Y31 is the residue to notice first on this target: an aromatic side chain in a loop, with P32 and the acidic E33 right behind it and E29 just before. A second loop brings Y66, F67 and N68, leading into a helix with S69, S70, T72 and K73. Another helix adds D103, T104, I105, F108 and E111. The site therefore mixes aromatic surface, small polar groups and charges of both signs.

The target is a DUF1987 domain-containing protein from Crenobacter sp. SG2303, and the binder is a 66-residue minibinder. The structures are models, and every verdict on binding rests on computed interface scores, not on experiments.

Target sequence: MQNVYLAATSATPEVDFRFDSHRMSLKGESYPENAQAFYGPLLDAVGSYLAACRGANIQIDVQLAYFNSSSTKLLMSLFEQFNQAALAGNHVVVNWFHDEEDDTILEFGEEIAEDYPALELLTQALV

Starting binder sequence: SKRERLAVELKLLFGSIEEGDMKEALFHVRFMRKYPKEYAGYEEMLEEEETRIEERLAEEEAEQEQ

Structure prediction before any mutation:
């Protein structure tokens, strides 16, 4: 699968999916007017990548200072794919970054860990 | 910006209402109410919209049972 890089915009995060090294990141803010148009192709690319993974050590870093309601739906779909990959025998680490004063972002990460328990979700306070 | 983020959420909420998709509208309004610091100053409006949306959903369910 080809690596994916998208530069950040004011409403969408930087996307840096390094499939060749099993390292992925999302960084910035996410409030696209059409979340399906932004995330759909990314979900497809990740799905194809994960289908080829066997016993891989996978890491995704999520550093979103804000994400809106429609982005939440697509992020949950993304984590469901990673959870299935973990259940299939991969080791999947999610680094969930949050501002130390932002209880809402932290709480969302904790909800992901509860919903997708095969993931090793690690909360990372930004200082 | 905060203003831009608010504008997108309001467009999603009221767009869903305009399209008659009350389940989608409910998701958006409840999301915004979960983040009161982000949407400070809009709590009363959001509460009123959530109530209206819930009433519309209840009406839709009652119509389907007939």
């Amino acid at each position: 699968m080809q690596n994916v890089y998208l530069a950040a915009t004011s409403a969408t995060p930087e996307v840096d999916f390094r499939f060749d090294s099993h390292r992925m990141s999302l960084k910035g803010e996410s409030y696209p007017e059409n979340a399906q148009a932004f995330y759909g192709p990314l979900l497809d690319a990740v799905g194809s990548y994960l289908a080829a993974c066997r016993g891989a050590n996978i890491q995704i870093d999520v550093q979103l200072a804000y994400f809106n309601s429609s982005s939440t739906k697509l992020l949950m779909s993304l984590f469901e794919q990673f959870n299935q990959a973990a259940l299939a025998g991969n080791h999947v680490v999610v680094n969930w970054f949050h501002d130390e004063e932002d209880d809402t972002i932290l709480e969302f990460g904790e909800e992901i860990a509860e919903d997708y328990p095969a993931l090793e979700l690690l909360t990372q306070a930004l200082v | 910006s905060k203003r831009e983020r608010l504008a997108v959420e309001l467009k999603l909420l009221f767009g869903s209402i305009e399209e008659g998709d009350m389940k989608e509208a409910l998701f958006h309004v409840r999301f915004m109410r979960k983040y009161p610091k982000e949407y400070a100053g809009y709590e009363e409006m959001l509460e009123e919209e959530e109530t209206r949306i819930e009433e519309r959903l209840a009406e839709e369910e009652a119509e389907q049972e007939q």

In the starting model, binder helix 1 lay near Y31, E33, N68 and S69, helix 2 covered S69, K73 and E111, and the loop after helix 2 reached Y66 and T104. The backbone of binder S1 also hydrogen-bonded to target Y31.

## R5W + F31S + K34V

With R5W + F31S + K34V in place, the binder was predicted to underperform the running best, here the starting design, by a wide margin. In helix 1, R5 had paired with target E29 and packed against Y31 and Y66. In helix 2, F31 had covered N68 and S69, while K34 had formed a salt bridge with E111. The model reached no trustworthy placement for the variant, so its new contacts can't be read. Two positive charges and one aromatic ring went at once, and the loss can't be assigned to any one of them. The starting design remained the running best.

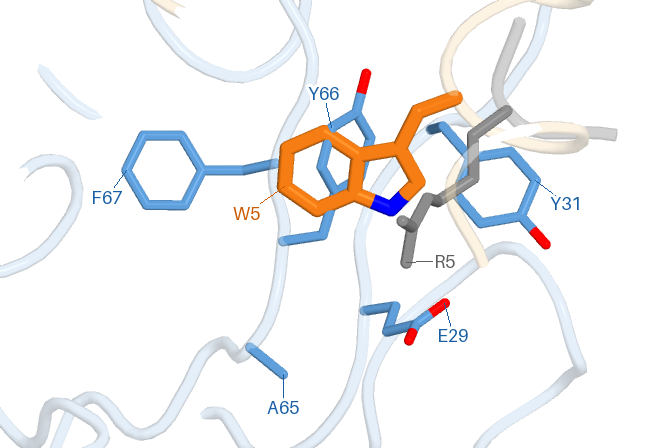
R5W laid onto the earlier design's pose, with the old side chain in gray, the new one in orange and target residues E29, Y31, A65, Y66 and F67 in blue. The close-ups each come from a single predicted structure, whose polar contacts are dashed; the discussion ignores those that don't recur across predictions.

## F27M

With F27M, the binder may well have bound the target much less avidly, according to the prediction. F27 sat in helix 2 and packed on target S69 and K73. Methionine is also greasy, but it is flexible and has no ring. Since this was a single mutation, the drop belongs to it, and the likely reason is the loss of the flat aromatic surface. The modelled pose was too uncertain to show what M27 touched. F27 stayed.

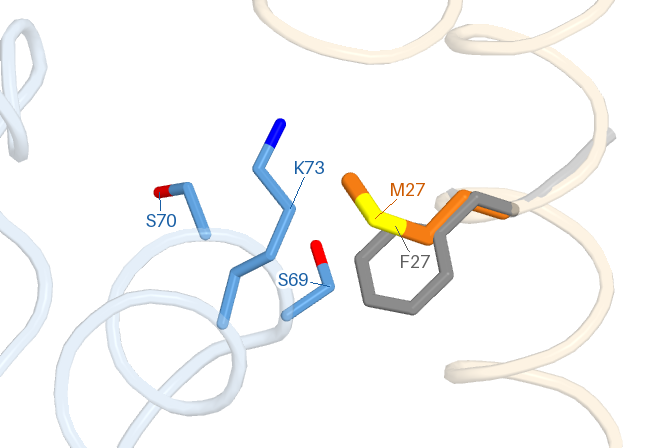
F27M, with target residues S69, S70 and K73.

## R5K + E9L + K11Y

If you made R5K + E9L + K11Y in this binder, predicted binding to the target went down sharply. All three positions lie in helix 1. R5 had paired with E29, E9 had hydrogen-bonded to N68 and S69, including the backbone of S69, and K11 had paired with E33. R5K kept the positive charge, whereas E9L and K11Y removed a charge each. No dependable pose emerged, and the trio can't be untangled from this variant alone. The running best did not change.

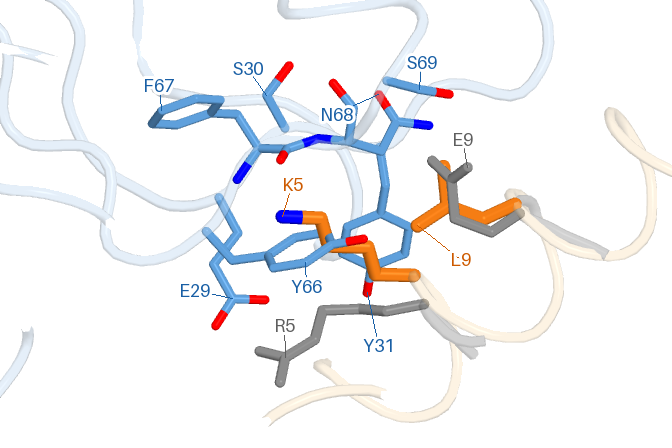
R5K and E9L laid onto the earlier design's pose, with target residues E29, S30, Y31, Y66, F67, N68 and S69.

## V8M

Following V8M, this binder was predicted to bind the target far more weakly. V8, in helix 1, packed on target Y31 and E33. Methionine keeps the greasy character but is longer and more flexible, so the site perhaps had little room for the extra length. That is only an inference, because the model gave no reliable view of M8. The running best kept its valine.

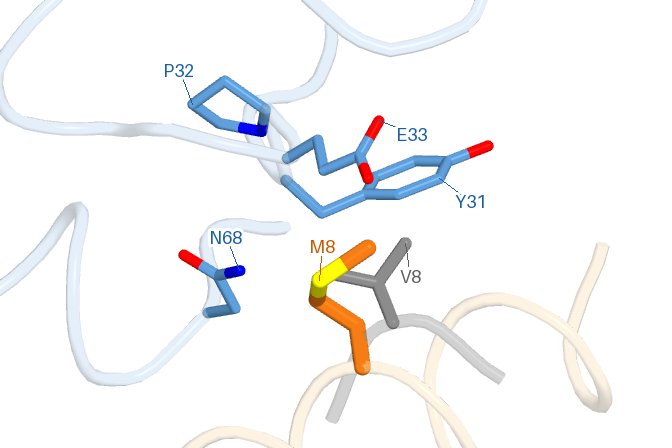
V8M, with target residues Y31, P32, E33 and N68.

## E9L

Engagement of the target by the E9L variant waned markedly, by prediction. This mutation had appeared earlier in a trio; here it stood alone. E9 had offered hydrogen bonds to N68 and S69 on the target, and leucine can form none through its side chain. Losing that polar partner probably explains the fall, though the new arrangement could not be modelled with confidence. E9 was retained.

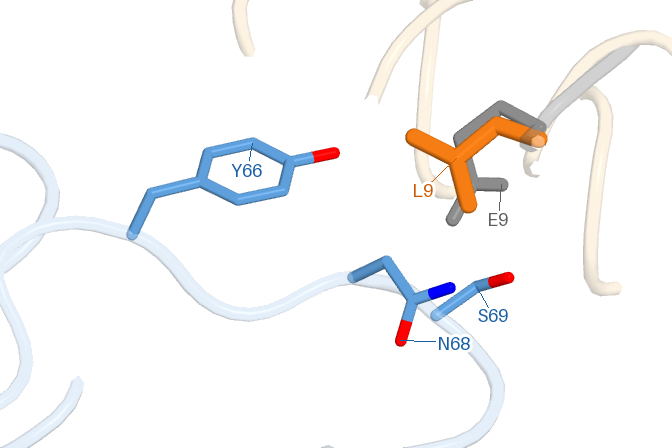
E9L laid onto the earlier design's pose, with target residues Y66, N68 and S69.

## F27Y

With F27Y in place, the binder was predicted to outperform the running best. The helix 2 ring still packed on target S69 and K73, and its side chain now also hydrogen-bonded to the backbone of S69. Tyrosine is phenylalanine plus a hydroxyl, so the likely gain was a polar contact added without giving up the aromatic one. Elsewhere, binder E4 lost its hydrogen bond to Y31 and its packing there, yet the net prediction still improved. F27Y was carried forward into the new running best.

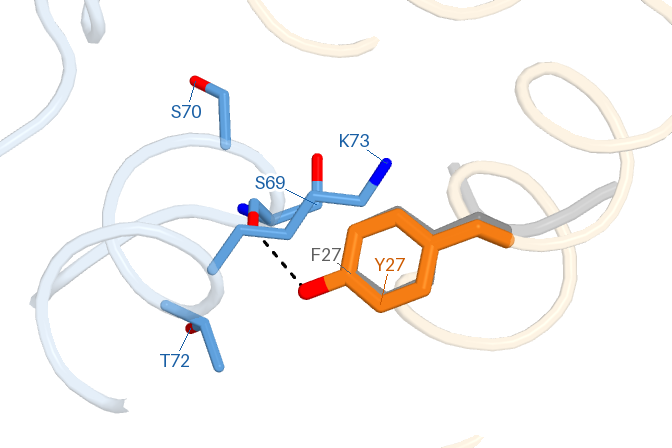
F27Y, with target residues S69, S70, T72 and K73.

## E60L

With E60L, the binder may well have bound the target just as before, the model suggested. Position 60 is in helix 3 and had no steady contact with the target, either as glutamate or as leucine. A residue that far from the interface would be expected to matter little to binding directly. The mutation was not adopted.

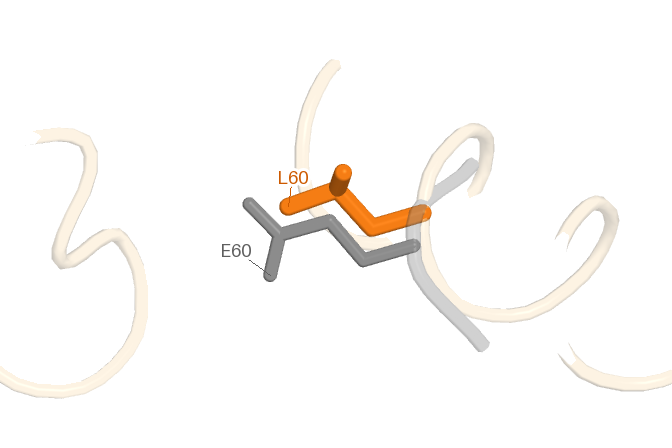
E60L, with no target residue close enough to be drawn.

## K11Y

If you made K11Y in this binder, predicted binding to the target went down by a large amount. Seen earlier among three mutations, it was now isolated. K11, in helix 1, had formed a salt bridge with target E33. Tyrosine is bulky and carries no positive charge, so the loss of charge pairing is a plausible cause, though not a proven one: the variant had no well-defined pose. K11 stayed in the running best.

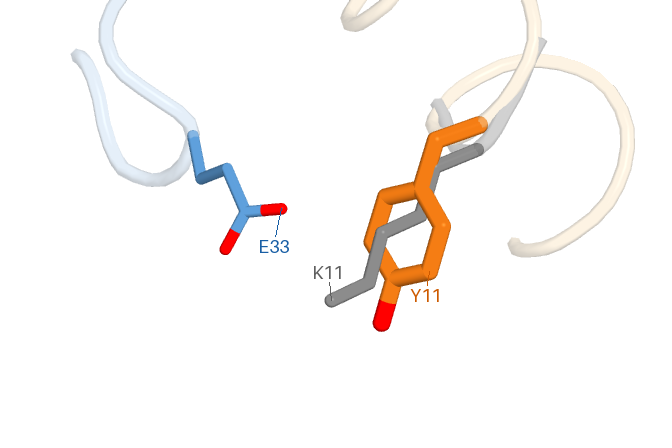
K11Y laid onto the earlier design's pose, with target residue E33.

## E9D + Y27N + Y39L

Following E9D + Y27N + Y39L, this binder was predicted to bind the target far more weakly. E9 had bonded to N68 and S69. Y27 had packed on S69 and K73 and bonded to the backbone of S69. Y39, in the loop after helix 2, had hydrogen-bonded to target Y66. The mutations shortened an acid and removed two aromatic rings, and the model could not settle the complex. Which change did the most harm remains open. The running best stood.

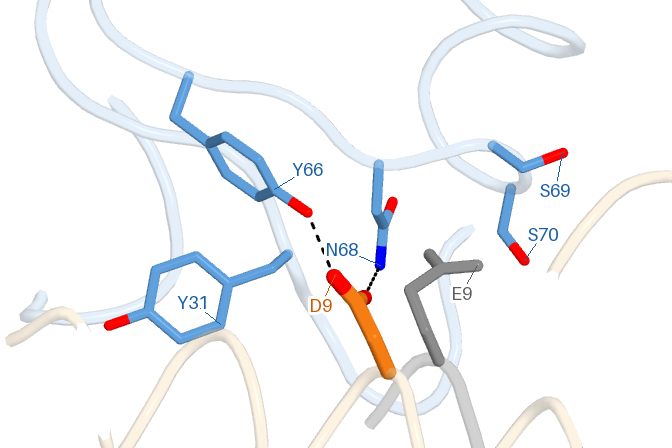
E9D, with target residues Y31, Y66, N68, S69 and S70.

## Y27H

Engagement of the target by the Y27H variant waned, by prediction, though not as drastically as with F27M. H27 kept the same listed contacts as Y27: packing on target S69 and K73, and a hydrogen bond to the backbone of S69. The contacts therefore don't explain the drop. Y27 remained in the running best.

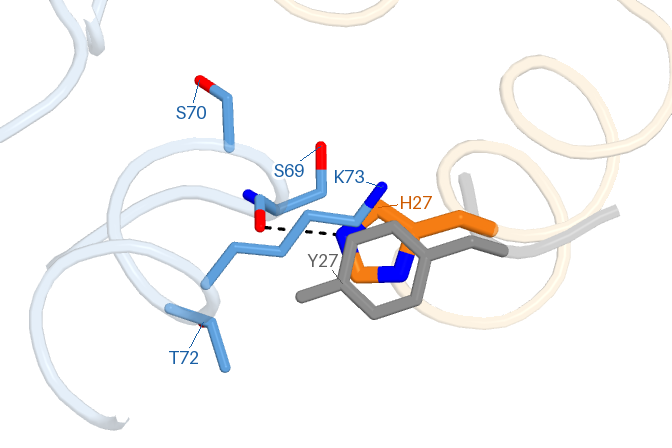
Y27H, with target residues S69, S70, T72 and K73.

## E9A

With E9A in place, the binder was predicted to underperform the running best by a large margin. Alanine cut the helix 1 side chain to a stub, removing the group that had hydrogen-bonded to N68 and S69 on the target. As with E9L, the missing polar partner is the likely reason. The model offered no firm pose for the shortened version, and E9 was kept.

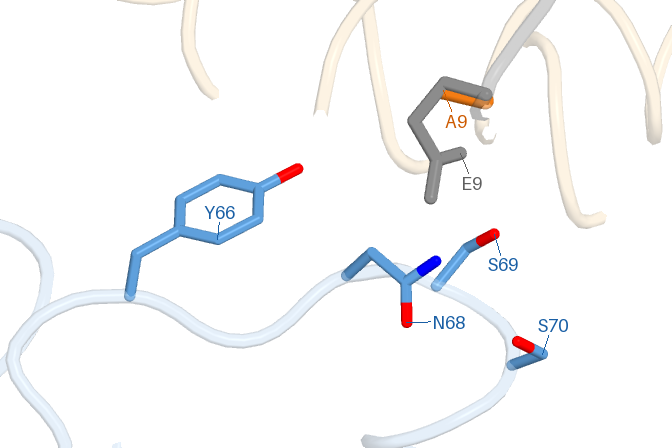
E9A laid onto the earlier design's pose, with target residues Y66, N68, S69 and S70.

## E4Y + R5I + F31N

With E4Y + R5I + F31N, the binder may well have bound the target much less avidly, as modelled. In the running best, E4 made only slight contact with target Y31. R5 did more, pairing with E29 and packing on Y31 and Y66, and F31 covered N68 and S69. R5I removed a positive charge and F31N removed a ring, but the three effects were never separated, and the pose was unreliable. None was adopted.

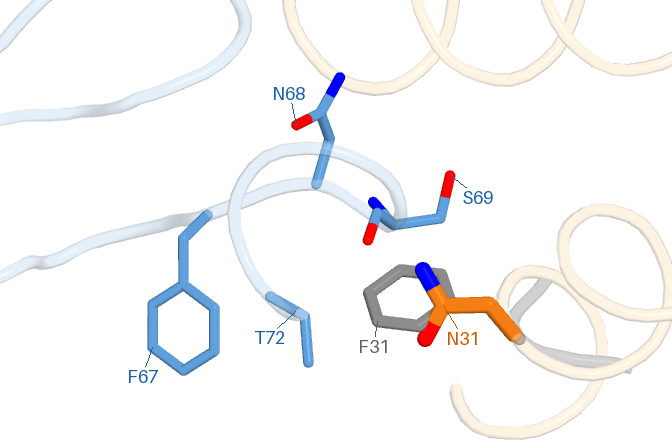
F31N laid onto the earlier design's pose, with target residues F67, N68, S69 and T72.

## E9R + K11F + Y35H

If you made E9R + K11F + Y35H in this binder, predicted binding to the target went down steeply. E9R reversed the charge at the position facing N68 and S69. K11F removed the partner of E33, and Y35H altered the loop residue that packed on T104. K11Y alone had already scored badly, so losing the lysine may have contributed, but the variant can't divide the blame. Its contacts could not be modelled reliably. The running best was unchanged.

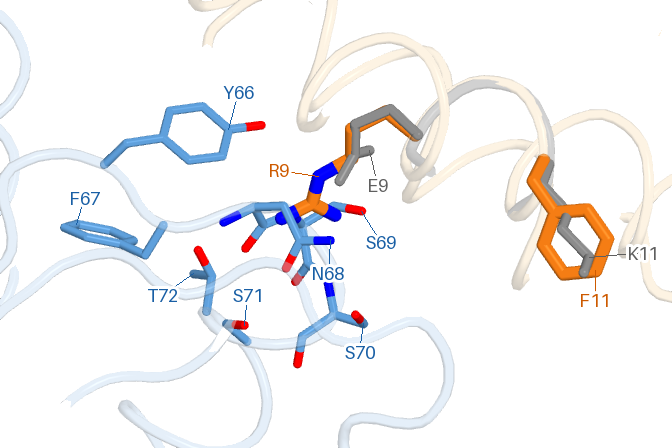
E9R and K11F laid onto the earlier design's pose, with target residues Y66, F67, N68, S69, S70, S71 and T72.

## E9Q + E24W + R52A

Following E9Q + E24W + R52A, this binder was predicted to bind the target more strongly. Q9 kept hydrogen bonds to S69 and to its backbone, although the contacts with N68 were gone. In helix 2, E24 had formed a salt bridge with target K73, and W24 packed on K73 instead. Position 52, in helix 3, had no steady contact before or after. Binder L12 gained packing on S70, while K11 lost its salt bridge with E33. Glutamine is uncharged but still polar, so position 9 may need hydrogen bonding more than charge. The gain itself belongs to the set, and all three mutations were carried forward.

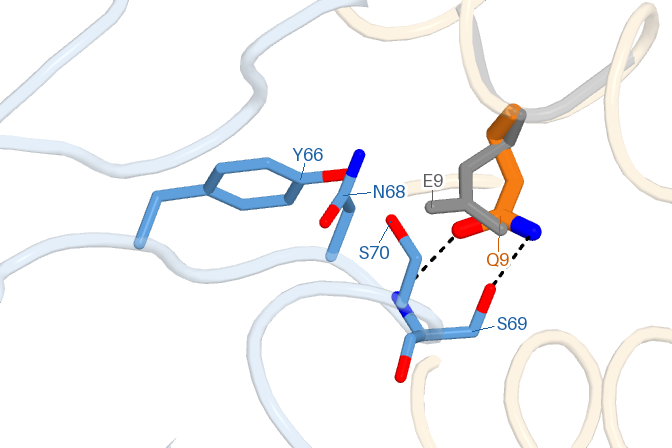
E9Q, with target residues Y66, N68, S69 and S70.

## Y39F

Engagement of the target by the Y39F variant persisted essentially unchanged, by prediction. In the loop after helix 2, Y39 had hydrogen-bonded to target Y66. F39 lacks the hydroxyl and kept only a glancing contact. That hydrogen bond was probably worth little to the overall prediction. Y39 stayed in the running best.

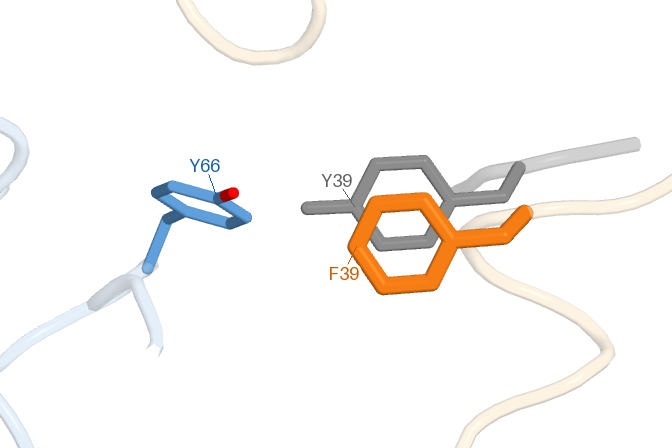
Y39F, with target residue Y66.

## E38M

With E38M in place, the binder was predicted to outperform the running best. E38, also in the loop after helix 2, had packed on target Y66; M38 packed on both Y66 and T104. An uncharged, greasy side chain probably suits the ring of Y66 better than a charged one. Elsewhere, E4 regained its hydrogen bond and packing with Y31, and K11 regained its salt bridge with E33. This single mutation was carried forward.

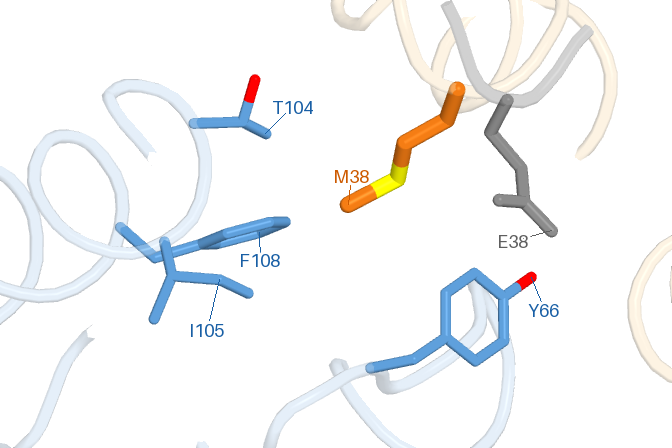
E38M, with target residues Y66, T104, I105 and F108.

## Y35R

With Y35R, the binder may well have bound the target just as before, the model indicated. In the running best, Y35 packed on T104 and F108 and hydrogen-bonded to E111; R35 kept only the packing on T104. The salt bridges from binder K34 to E111 and from K37 to D103 disappeared too. So many lost contacts would suggest a decline, and the contacts don't explain why none was predicted. Y35 was kept.

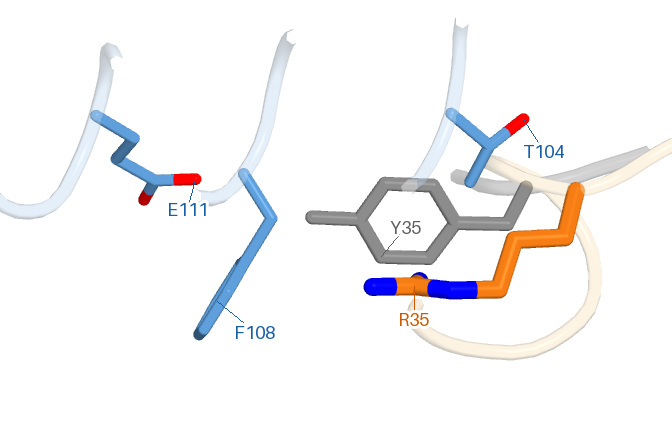
Y35R, with target residues T104, F108 and E111.

## Q9S + L12D + M38E

If you made Q9S + L12D + M38E in this binder, predicted binding to the target went down heavily. This time the contacts could be read. S9 only grazed Y66 and N68, losing the hydrogen bonds to S69. D12 exchanged packing on S70 for a hydrogen bond to it, and E38 gave up T104. E4 let go of Y31, and W24 no longer packed on S70, though H28 began to. Serine's short side chain may have fallen short at position 9, but the three mutations share the result. The running best held.

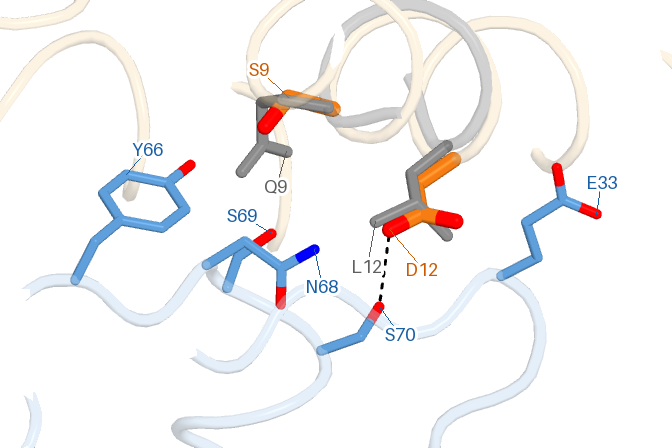
L12D and Q9S, with target residues E33, Y66, N68, S69 and S70.

## Q9A + Y35N + M38A

Following Q9A + Y35N + M38A, this binder was predicted to bind the target far more weakly. Q9 had hydrogen-bonded to S69 and its backbone, Y35 had touched T104, F108 and E111, and M38 had covered Y66 and T104. All three side chains became smaller, and no credible pose resulted. Q9A again removed the polar group at position 9, which E9A had suggested was costly, but the shares of the other two are unknown. The running best was left as it was.

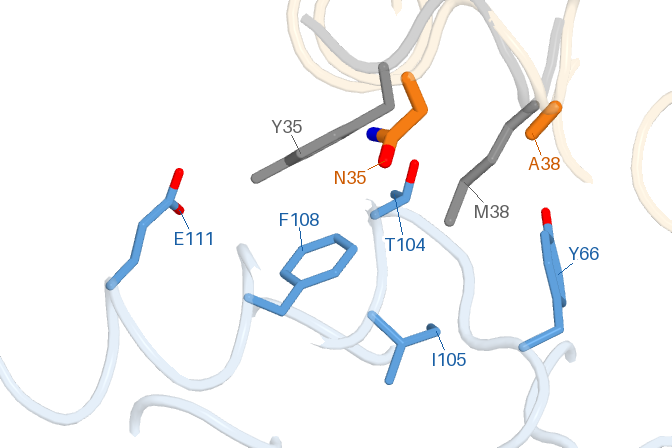
Y35N and M38A laid onto the earlier design's pose, with target residues Y66, T104, I105, F108 and E111.

## The final design

The overall best was the starting design carrying F27Y, E9Q + E24W + R52A and E38M. It was predicted to bind far better than the start, with a confidently modelled interface.

Final binder sequence: SKRERLAVQLKLLFGSIEEGDMKWALYHVRFMRKYPKMYAGYEEMLEEEETAIEERLAEEEAEQEQ

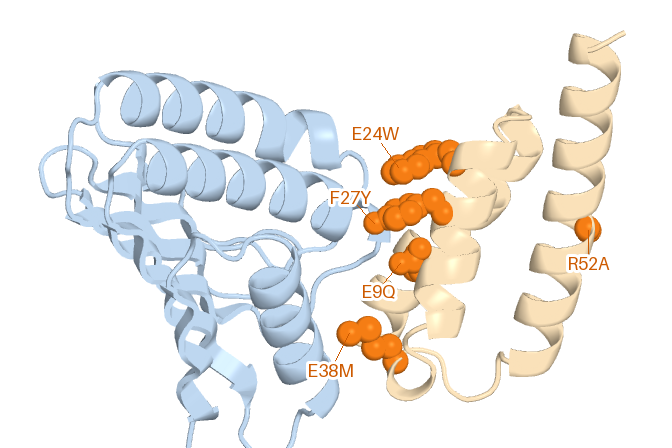
The whole final complex, with the target in pale blue, the binder in pale orange and the side chains that differ from the start as orange spheres.

## What this target wants from a binder

The predictions favor a polar side chain with some reach at binder position 9, facing target S69. Leucine and alanine each failed there alone, while glutamine was accepted within an improved set. Position 27 favors an aromatic ring, with tyrosine ahead of phenylalanine, and histidine and methionine both worse than the residue they replaced.

Position 8 favors valine over methionine beside Y31 and E33. Position 11 favors lysine over tyrosine near E33, although the modelled salt bridge was absent from one improved design, so it may not be the whole story. Position 38 favors greasy methionine over glutamate against Y66 and T104.

Other lessons are softer. R5 facing E29, F31 over N68 and S69, and K34 facing E111 were changed only in groups that did badly, so keeping them is prudent rather than proven. Tryptophan at 24, over K73, came in with two other mutations. Positions 35 and 39 looked tolerant of Y35R and Y39F, and position 60, away from the interface, of E60L.

What to avoid, on these predictions, is a greasy or stubby residue at position 9, a ringless one at 27, and the loss of the lysine at 11.